# Side-chain substitutions in a minibinder against a protein adenylyltransferase

The site on this protein adenylyltransferase, from the Terrabacteria group, mixes acidic and basic patches with exposed backbone and nonpolar helix faces. A binder must cover the nonpolar surface without stranding the polar groups that it shields from water. The 80-residue minibinder examined here spans the site with three helices and a long loop. All structures and binding effects are computed, not measured.

Target sequence: MTVDPYVDPRTGVLINKLGIADADQLQQAVADVSAARLGQLAIRPLAGLYDLVHLRQFHKRIFGDVFAWAGQIRSVQIFKETGFCLPQHIESYAADEFAKLAKDDYLKNLPLHQFVQKLAYYHAEINEMHPFREGNGRAQRAFLRQLASDAGYQLDWNLIDAEENTSAAVAAHQGDLEPLTRLLAVIVKSAGAHH

Starting binder: MTREERLRDLRAEEGGAPDPNAIPDPPDADDGADNVDPRAQRPRLARLLRNPVYNPSPRRRLVRDDVYAPALALIEAALR

Backbone model:
């Protein structure tokens, strides 16, 4: 029924540059390569304007060694109970939301509680864009970690487990930002508080 | 227009039904990749160096050297 051009019909796994045909091996390779690239990004930030081009560059940096389509906007619709942004609307939706982020001065000079509220909003909006066939979570989290750092806040995604993160994201996708806001309040700290 | 109404418009097919060809979004992996501390990532980097899936022969390396070298430099700096 479903035709997925990203999946190799012979193997049933995502088409990849590593020649991997086994799903468990591919999952492990993605985990290993993405972890290395995320570590590099934490030390050497990716310069950009915090727009869709920049988000795509995060995805390409993290997954480019594994997927030839890394950094490319998906051509298929994706859903979790309800659909994410239709492929043909991603660019215009992203342009509108990232223009708001620029008008918000990239969340700089906000006290912690306002920073967390705004961060939750943009997290939810980027998650609604869902621009990539896979790896949206990791690209989004790396993008937001760098945004927070530039704004003077430490955002430590390692402090939450995947179930809590998924539950908050599902609630936000359904229109309730409160779980996500509470979760972010726990994992965001002022970077200046270390002194 | 409320956020909820706007999201309906961005997602909507005619009649509000999901596209029957839509792909289910898989869950995020909980693989520890978001822990960017070099000490926590050392076993994963060691696996990259040693796993024959990534290095099937001396002449064919599937993961580029620039993934290894900067990661190893980070580990070495953290151990000083």
């Amino acid at each position: 029924m479903t035709v997925d051009p990203y999946v190799d019909p012979r193997t049933g796994v995502l088409i990849n540059k590593l020649g991997i045909a086994d799903a468990d091996q591919l999952q492990q390779a993605v985990a290993d390569v993405s972890a290395a690239r995320l570590g590099q990004l934490a030390i050497r930030p990716l310069a950009g304007l915090y727009d869709l081009v920049h988000l795509r560059q995060f995805h390409k940096r993290i997954f480019g060694d594994v997927f030839a389509w890394a950094g490319q906007i998906r051509s298929v619709q994706i859903f979790k109970e309800t659909g994410f942004c239709l492929p043909q609307h991603i660019e215009s939706y992203a342009a509108d939301e990232f223009a708001k982020l620029a008008k918000d001065d990239y969340l700089k000079n906000l006290p912690l509680h306002q920073f967390v509220q705004k961060l939750a909003y943009y997290h939810a909006e980027i998650n609604e864009m869902h621009p990539f066939r896979e790896g949206n979570g990791r690209a989004q989290r790396a993008f937001l970690r760098q945004l927070a750092s530039d704004a003077g806040y430490q955002l430590d995604w390692n402090l939450i487990d995947a179930e809590e993160n998924t539950s908050a994201a599902v609630a936000a996708h359904q229109g309730d930002l409160e779980p996500l806001t509470r979760l972010l309040a726990v994992i965001v700290k002022s970077a200046g508080a270390h002194h | 227009m409320t956020r909820e109404e706007r999201l309906r418009d961005l997602r909507a097919e005619e009649g509000g039904a999901p596209d029957p060809n839509a792909i289910p979004d898989p869950p995020d992996a909980d693989d520890g990749a978001d822990n960017v501390d070099p000490r926590a990532q050392r076993p994963r980097l060691a696996r990259l160096l040693r796993n024959p899936v990534y290095n099937p022969s001396p002449r064919r390396r599937l993961v580029r050297d620039d993934v290894y070298a900067p990661a190893l430099a980070l580990i070495e700096a953290a151990l000083r």

Each step makes substitutions in the parent, the best binder so far, and is compared with it.

## 1. D19P and L74I

The predicted interaction with the target is essentially unaffected by D19P and L74I. In the long loop, proline rests against target Q77, as aspartate does. In helix 3, isoleucine retains leucine's contact with target I43 and also reaches target R44. Both replacements seem to fill the existing roles, and the parent stands.

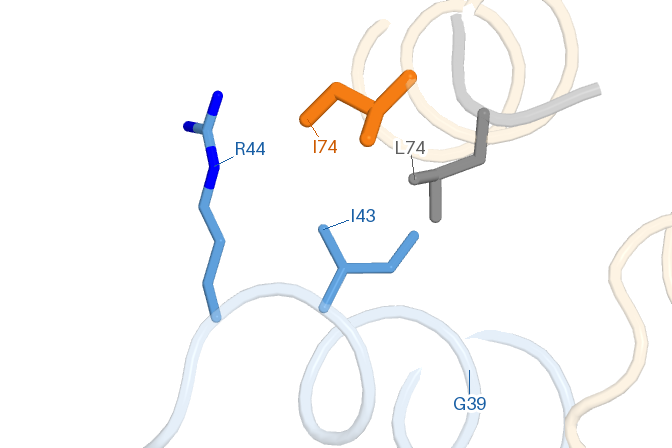
L74I beside target G39, I43 and R44, with the old side chain gray, the new one orange and target residues blue. Here and below, any dashes link polar atoms that lie close in one sampled model; the text counts only contacts that most of the models share.

## 2. R11S and D34S

In the R11S/D34S variant, modelled binding is weaker than in the parent. Binder R11, in helix 1, normally pairs with target E128 and hydrogen-bonds to G83 and H173. Binder loop residue D34 pairs with target R141 and lies against W157. Serine can form neither salt bridge, a plausible cost, although the variant cannot be placed reliably. It is set aside.

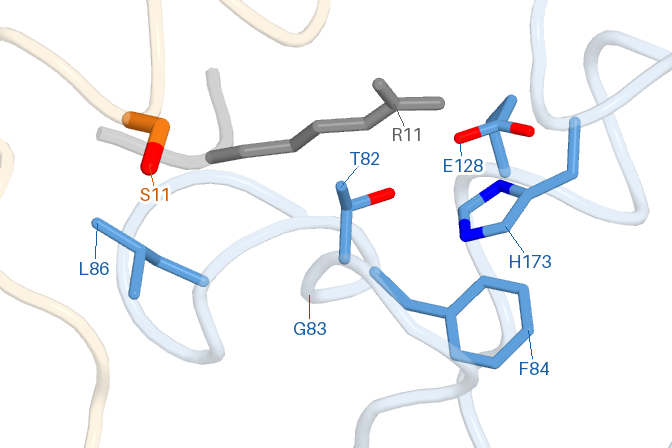
R11S, overlaid on the parent's pose, near target G83, E128 and H173.

## 3. A22H and V36Y

The A22H/V36Y variant loses predicted affinity and is dropped. In the parent's loop, A22 touches target Q77 and F79, while V36 nestles among target L38, G39, A42 and R145. Either ring may be too bulky, but no dependable pose is available to show this.

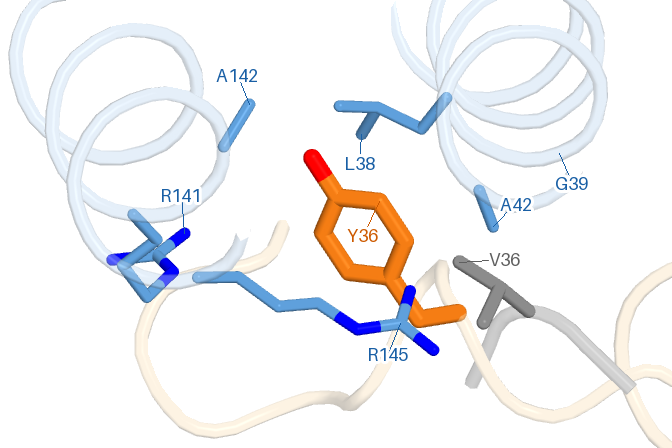
V36Y among target L38, G39, A42 and R145.

## 4. R11L and D31R

With R11L and D31R, the binder is expected to hold the target much like the parent, which is retained. Leucine forfeits all of R11's steady contacts. Loop position 31 trades a salt bridge with target R138 for hydrogen bonds to target N165 and the W157 backbone, close to the like charge of R141. Either gains offset losses, or the original salt bridges contribute little.

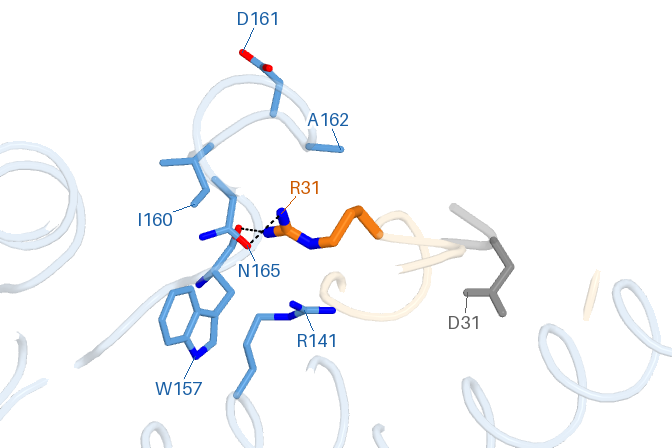
D31R near target R141, W157 and N165, with the parent overlaid on the new pose.

## 5. R6E and I23M

If R6E and I23M were adopted, binding would probably be compromised, so neither is kept. In helix 1, R6 bridges target E97 and E125, which would likely repel a glutamate. In the loop, I23 touches target T2, D4 and V76 and pairs its backbone with Q77 and F79. The variant's pose is uncertain, and the two effects cannot be separated.

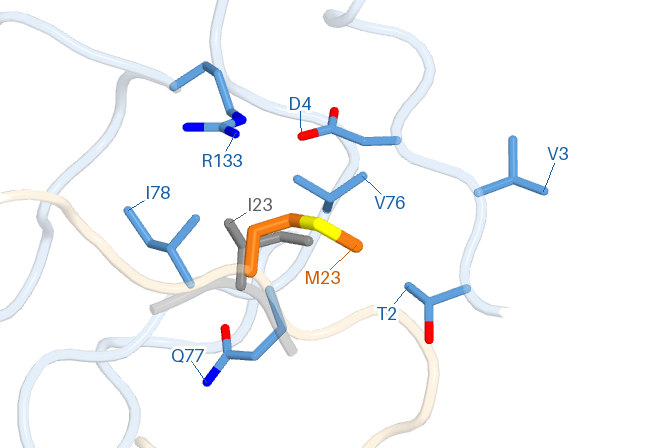
I23M beside target T2, D4, V76 and Q77.

## 6. I23W and D28L

Together, I23W and D28L leave computed affinity about unchanged. Neither new loop residue holds a steady contact, the pose shifts, and salt bridges to target K80, R138 and R141 disappear, the last formerly made by binder D28. The contacts do not explain why this costs so little. The parent stays.

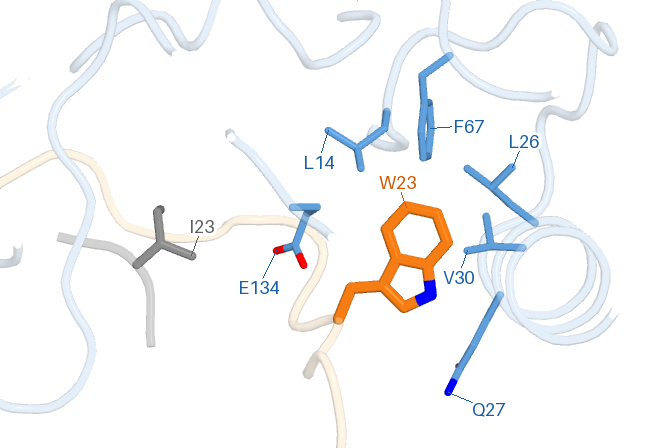
I23W near target L26, V30 and F67, with the parent overlaid on the new pose.

## 7. R59G and R60L

With R59G and R60L, the predicted interaction benefits greatly. Neither helix 3 arginine engages the target steadily. L60 now packs against target L18, while G59 only grazes target K17 and L18. Binder S57, V67 and Y68 gain contacts with target L18, R37 and D32, respectively. Covering nonpolar surface and shedding charge may seat the helix better, though neither substitution is tested alone. This variant becomes the parent.

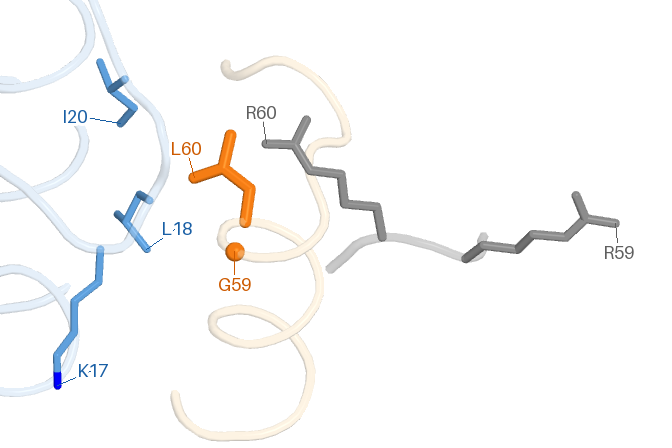
R60L and R59G near target K17, L18 and I20, with the previous parent overlaid on the new pose.

## 8. N21H and L45R

In the N21H/L45R variant, modelled binding is far weaker than in the parent, and no reliable pose emerges. Loop residue N21 originally just brushes target T2, whereas L45, in helix 2, covers target A36. Forcing a charge onto that nonpolar spot is the likelier cause. Both substitutions are discarded.

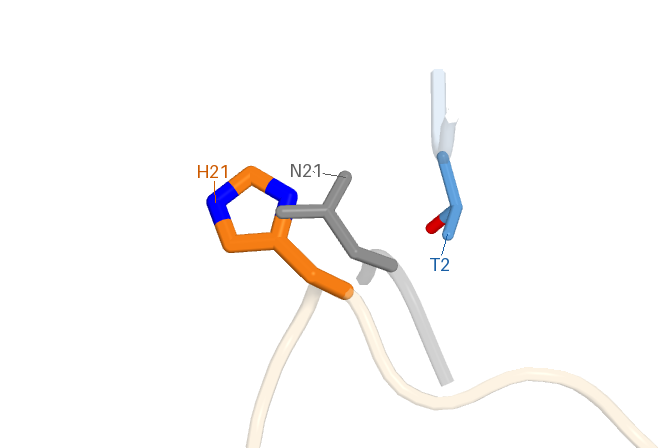
N21H beside target T2.

## 9. A29P and Y68F

The A29P/Y68F variant gains predicted affinity. Proline turns a glancing contact with target R138 into steady packing and may stiffen the loop. In helix 3, phenylalanine meets target D32, V33 and A36 just as tyrosine does, suggesting that the hydroxyl is dispensable. Binder N21 gains a hydrogen bond to the target backbone while S57 loses one. Both substitutions carry forward, their separate contributions unknown.

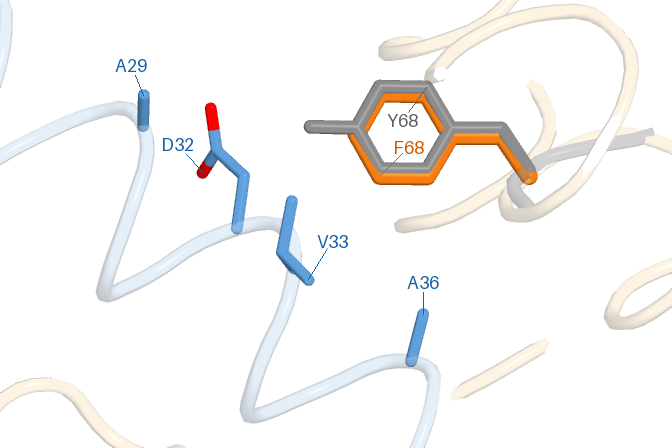
Y68F against target D32, V33 and A36.

## 10. D9F and I75V

With D9F and I75V, the design is expected to bind about as tightly as the parent. Position 9, in helix 1, goes from no steady contact to skimming target H89, probably burying little of the ring. In helix 3, the shorter valine largely withdraws from target I43. The parent is retained.

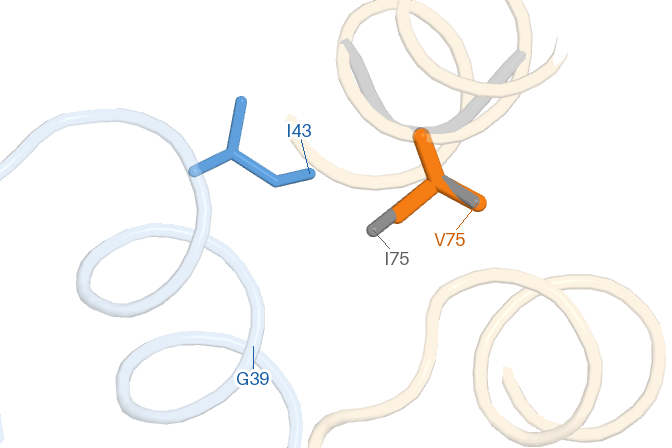
I75V near target G39 and I43.

## 11. V36N and A71F

If V36N and A71F were adopted, binding would probably be severely compromised. Asparagine leaves valine's niche around target L38 and A42 and only just reaches target N158. In helix 3, position 71 moves from target Q40 to A36. Lost hydrophobic packing, crowding by the ring, or both could be responsible. The pair is rejected.

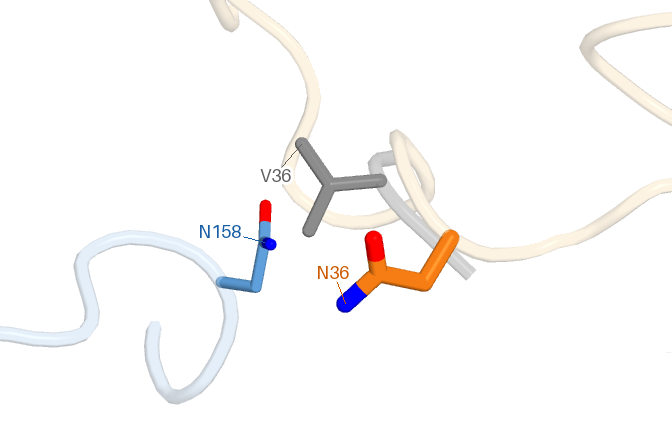
V36N near target N158, with the parent overlaid on the new pose.

## 12. D31W and I75V

The combination of D31W and I75V keeps computed affinity roughly unchanged. Tryptophan gives up the salt bridge with target R138 and spreads over target R141, W157, I160, D161, A162 and N165. Valine again recedes from target I43. The broader packing may merely repay what is lost, and the parent stands.

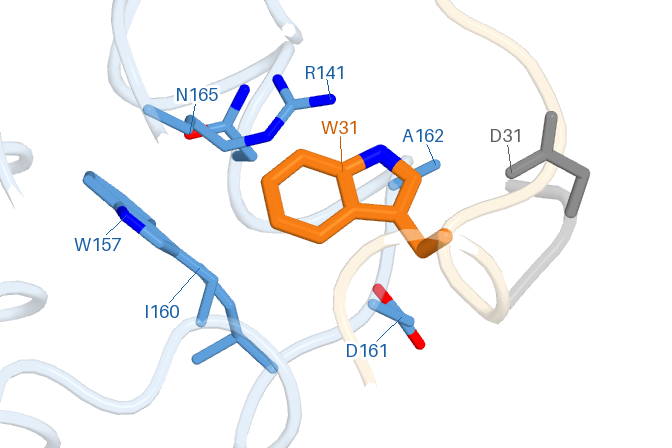
D31W near target R141, W157 and A162, with the parent overlaid on the new pose.

## 13. D34L and V53E

With D34L and V53E, the predicted interaction suffers badly. Leucine still touches target R141 but cannot balance its charge, and the contact with target W157 is lost. Loop position 53 loses only a faint contact with target Q25. Removing R141's polar partner is a plausible cause, though the added glutamate may also matter. Neither is kept.

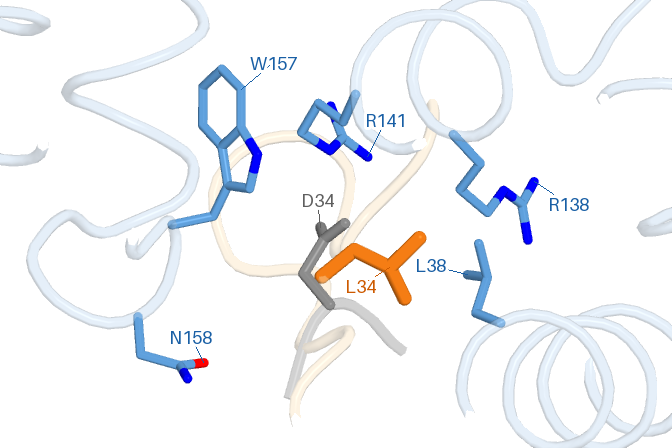
D34L near target R141, W157 and N158.

## 14. L62R and I75V

In the L62R/I75V variant, modelled binding is stronger than in the parent. In helix 3, the parent's L62 has no steady contact, and arginine merely grazes target K17. Valine again loosens contact with target I43. Since I75V brings no gain alongside other substitutions in steps 10 and 12, L62R may be the source, but it is not isolated and the contacts offer no explanation. Both carry forward.

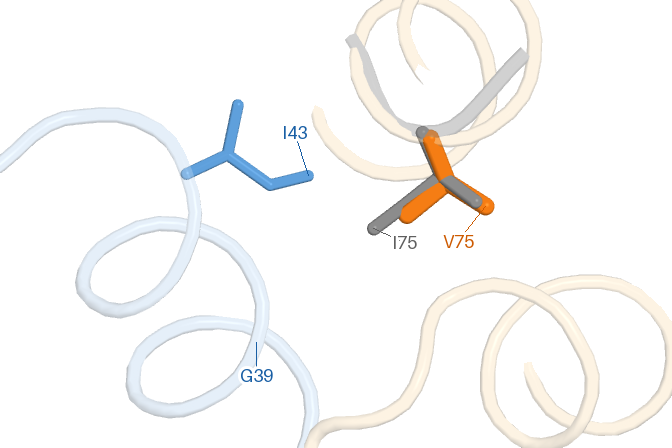
I75V beside target G39 and I43.

## 15. A22I and D34N

The A22I/D34N variant roughly keeps its predicted affinity. Isoleucine preserves alanine's contacts with target Q77 and F79. Asparagine stays against target W157 and replaces the salt bridge to R141 with a hydrogen bond. Set against the serine and leucine variants, this suggests that position 34 needs polarity and reach more than charge. The parent stays.

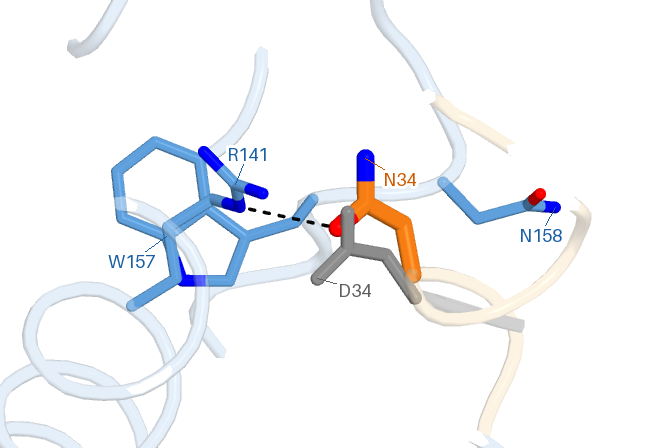
D34N beside target R141, W157 and N158.

## What the predictions favor

The best design comes from step 14 and carries A29P, R59G, R60L, L62R, Y68F and I75V. It has a confidently modelled interface and is predicted to bind far better than the starting binder.

Final binder: MTREERLRDLRAEEGGAPDPNAIPDPPDPDDGADNVDPRAQRPRLARLLRNPVYNPSPGLRRVRDDVFAPALALVEAALR

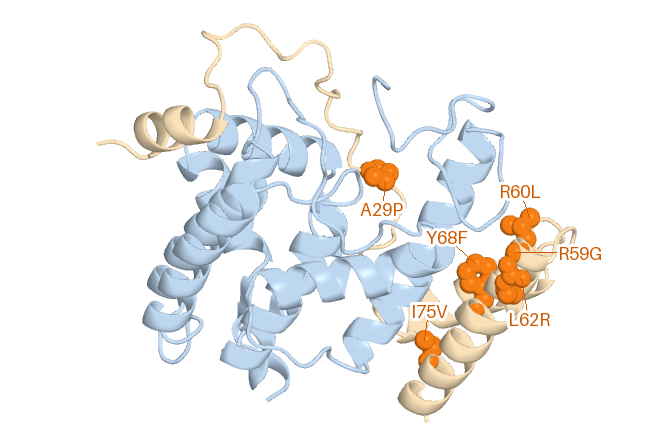
The final complex, with the target pale blue, the binder pale orange and side chains that differ from the start as orange spheres.

Because substitutions come in pairs, preferences at single positions are inferences. The predictions favor a nonpolar face on binder helix 3, with leucine at 60 against target L18 and I20, and phenylalanine at 68 against target V33 and A36. Nearby, they favor a compact hydrophobic residue at binder position 36 and a nonpolar one at 45.

On the polar side, they favor aspartate or asparagine at binder position 34, facing target R141, and arginine at 6, facing target E97 and E125. Binder residues 23 and 25 pair with the target backbone, although position 23, like 11 and 31, can change substantially without predicted cost in some combinations.

The changes to avoid are a large or polar residue at binder position 36, a short or nonpolar one at 34, an acid at 6, a positive charge at 45 and possibly a bulky ring at 71.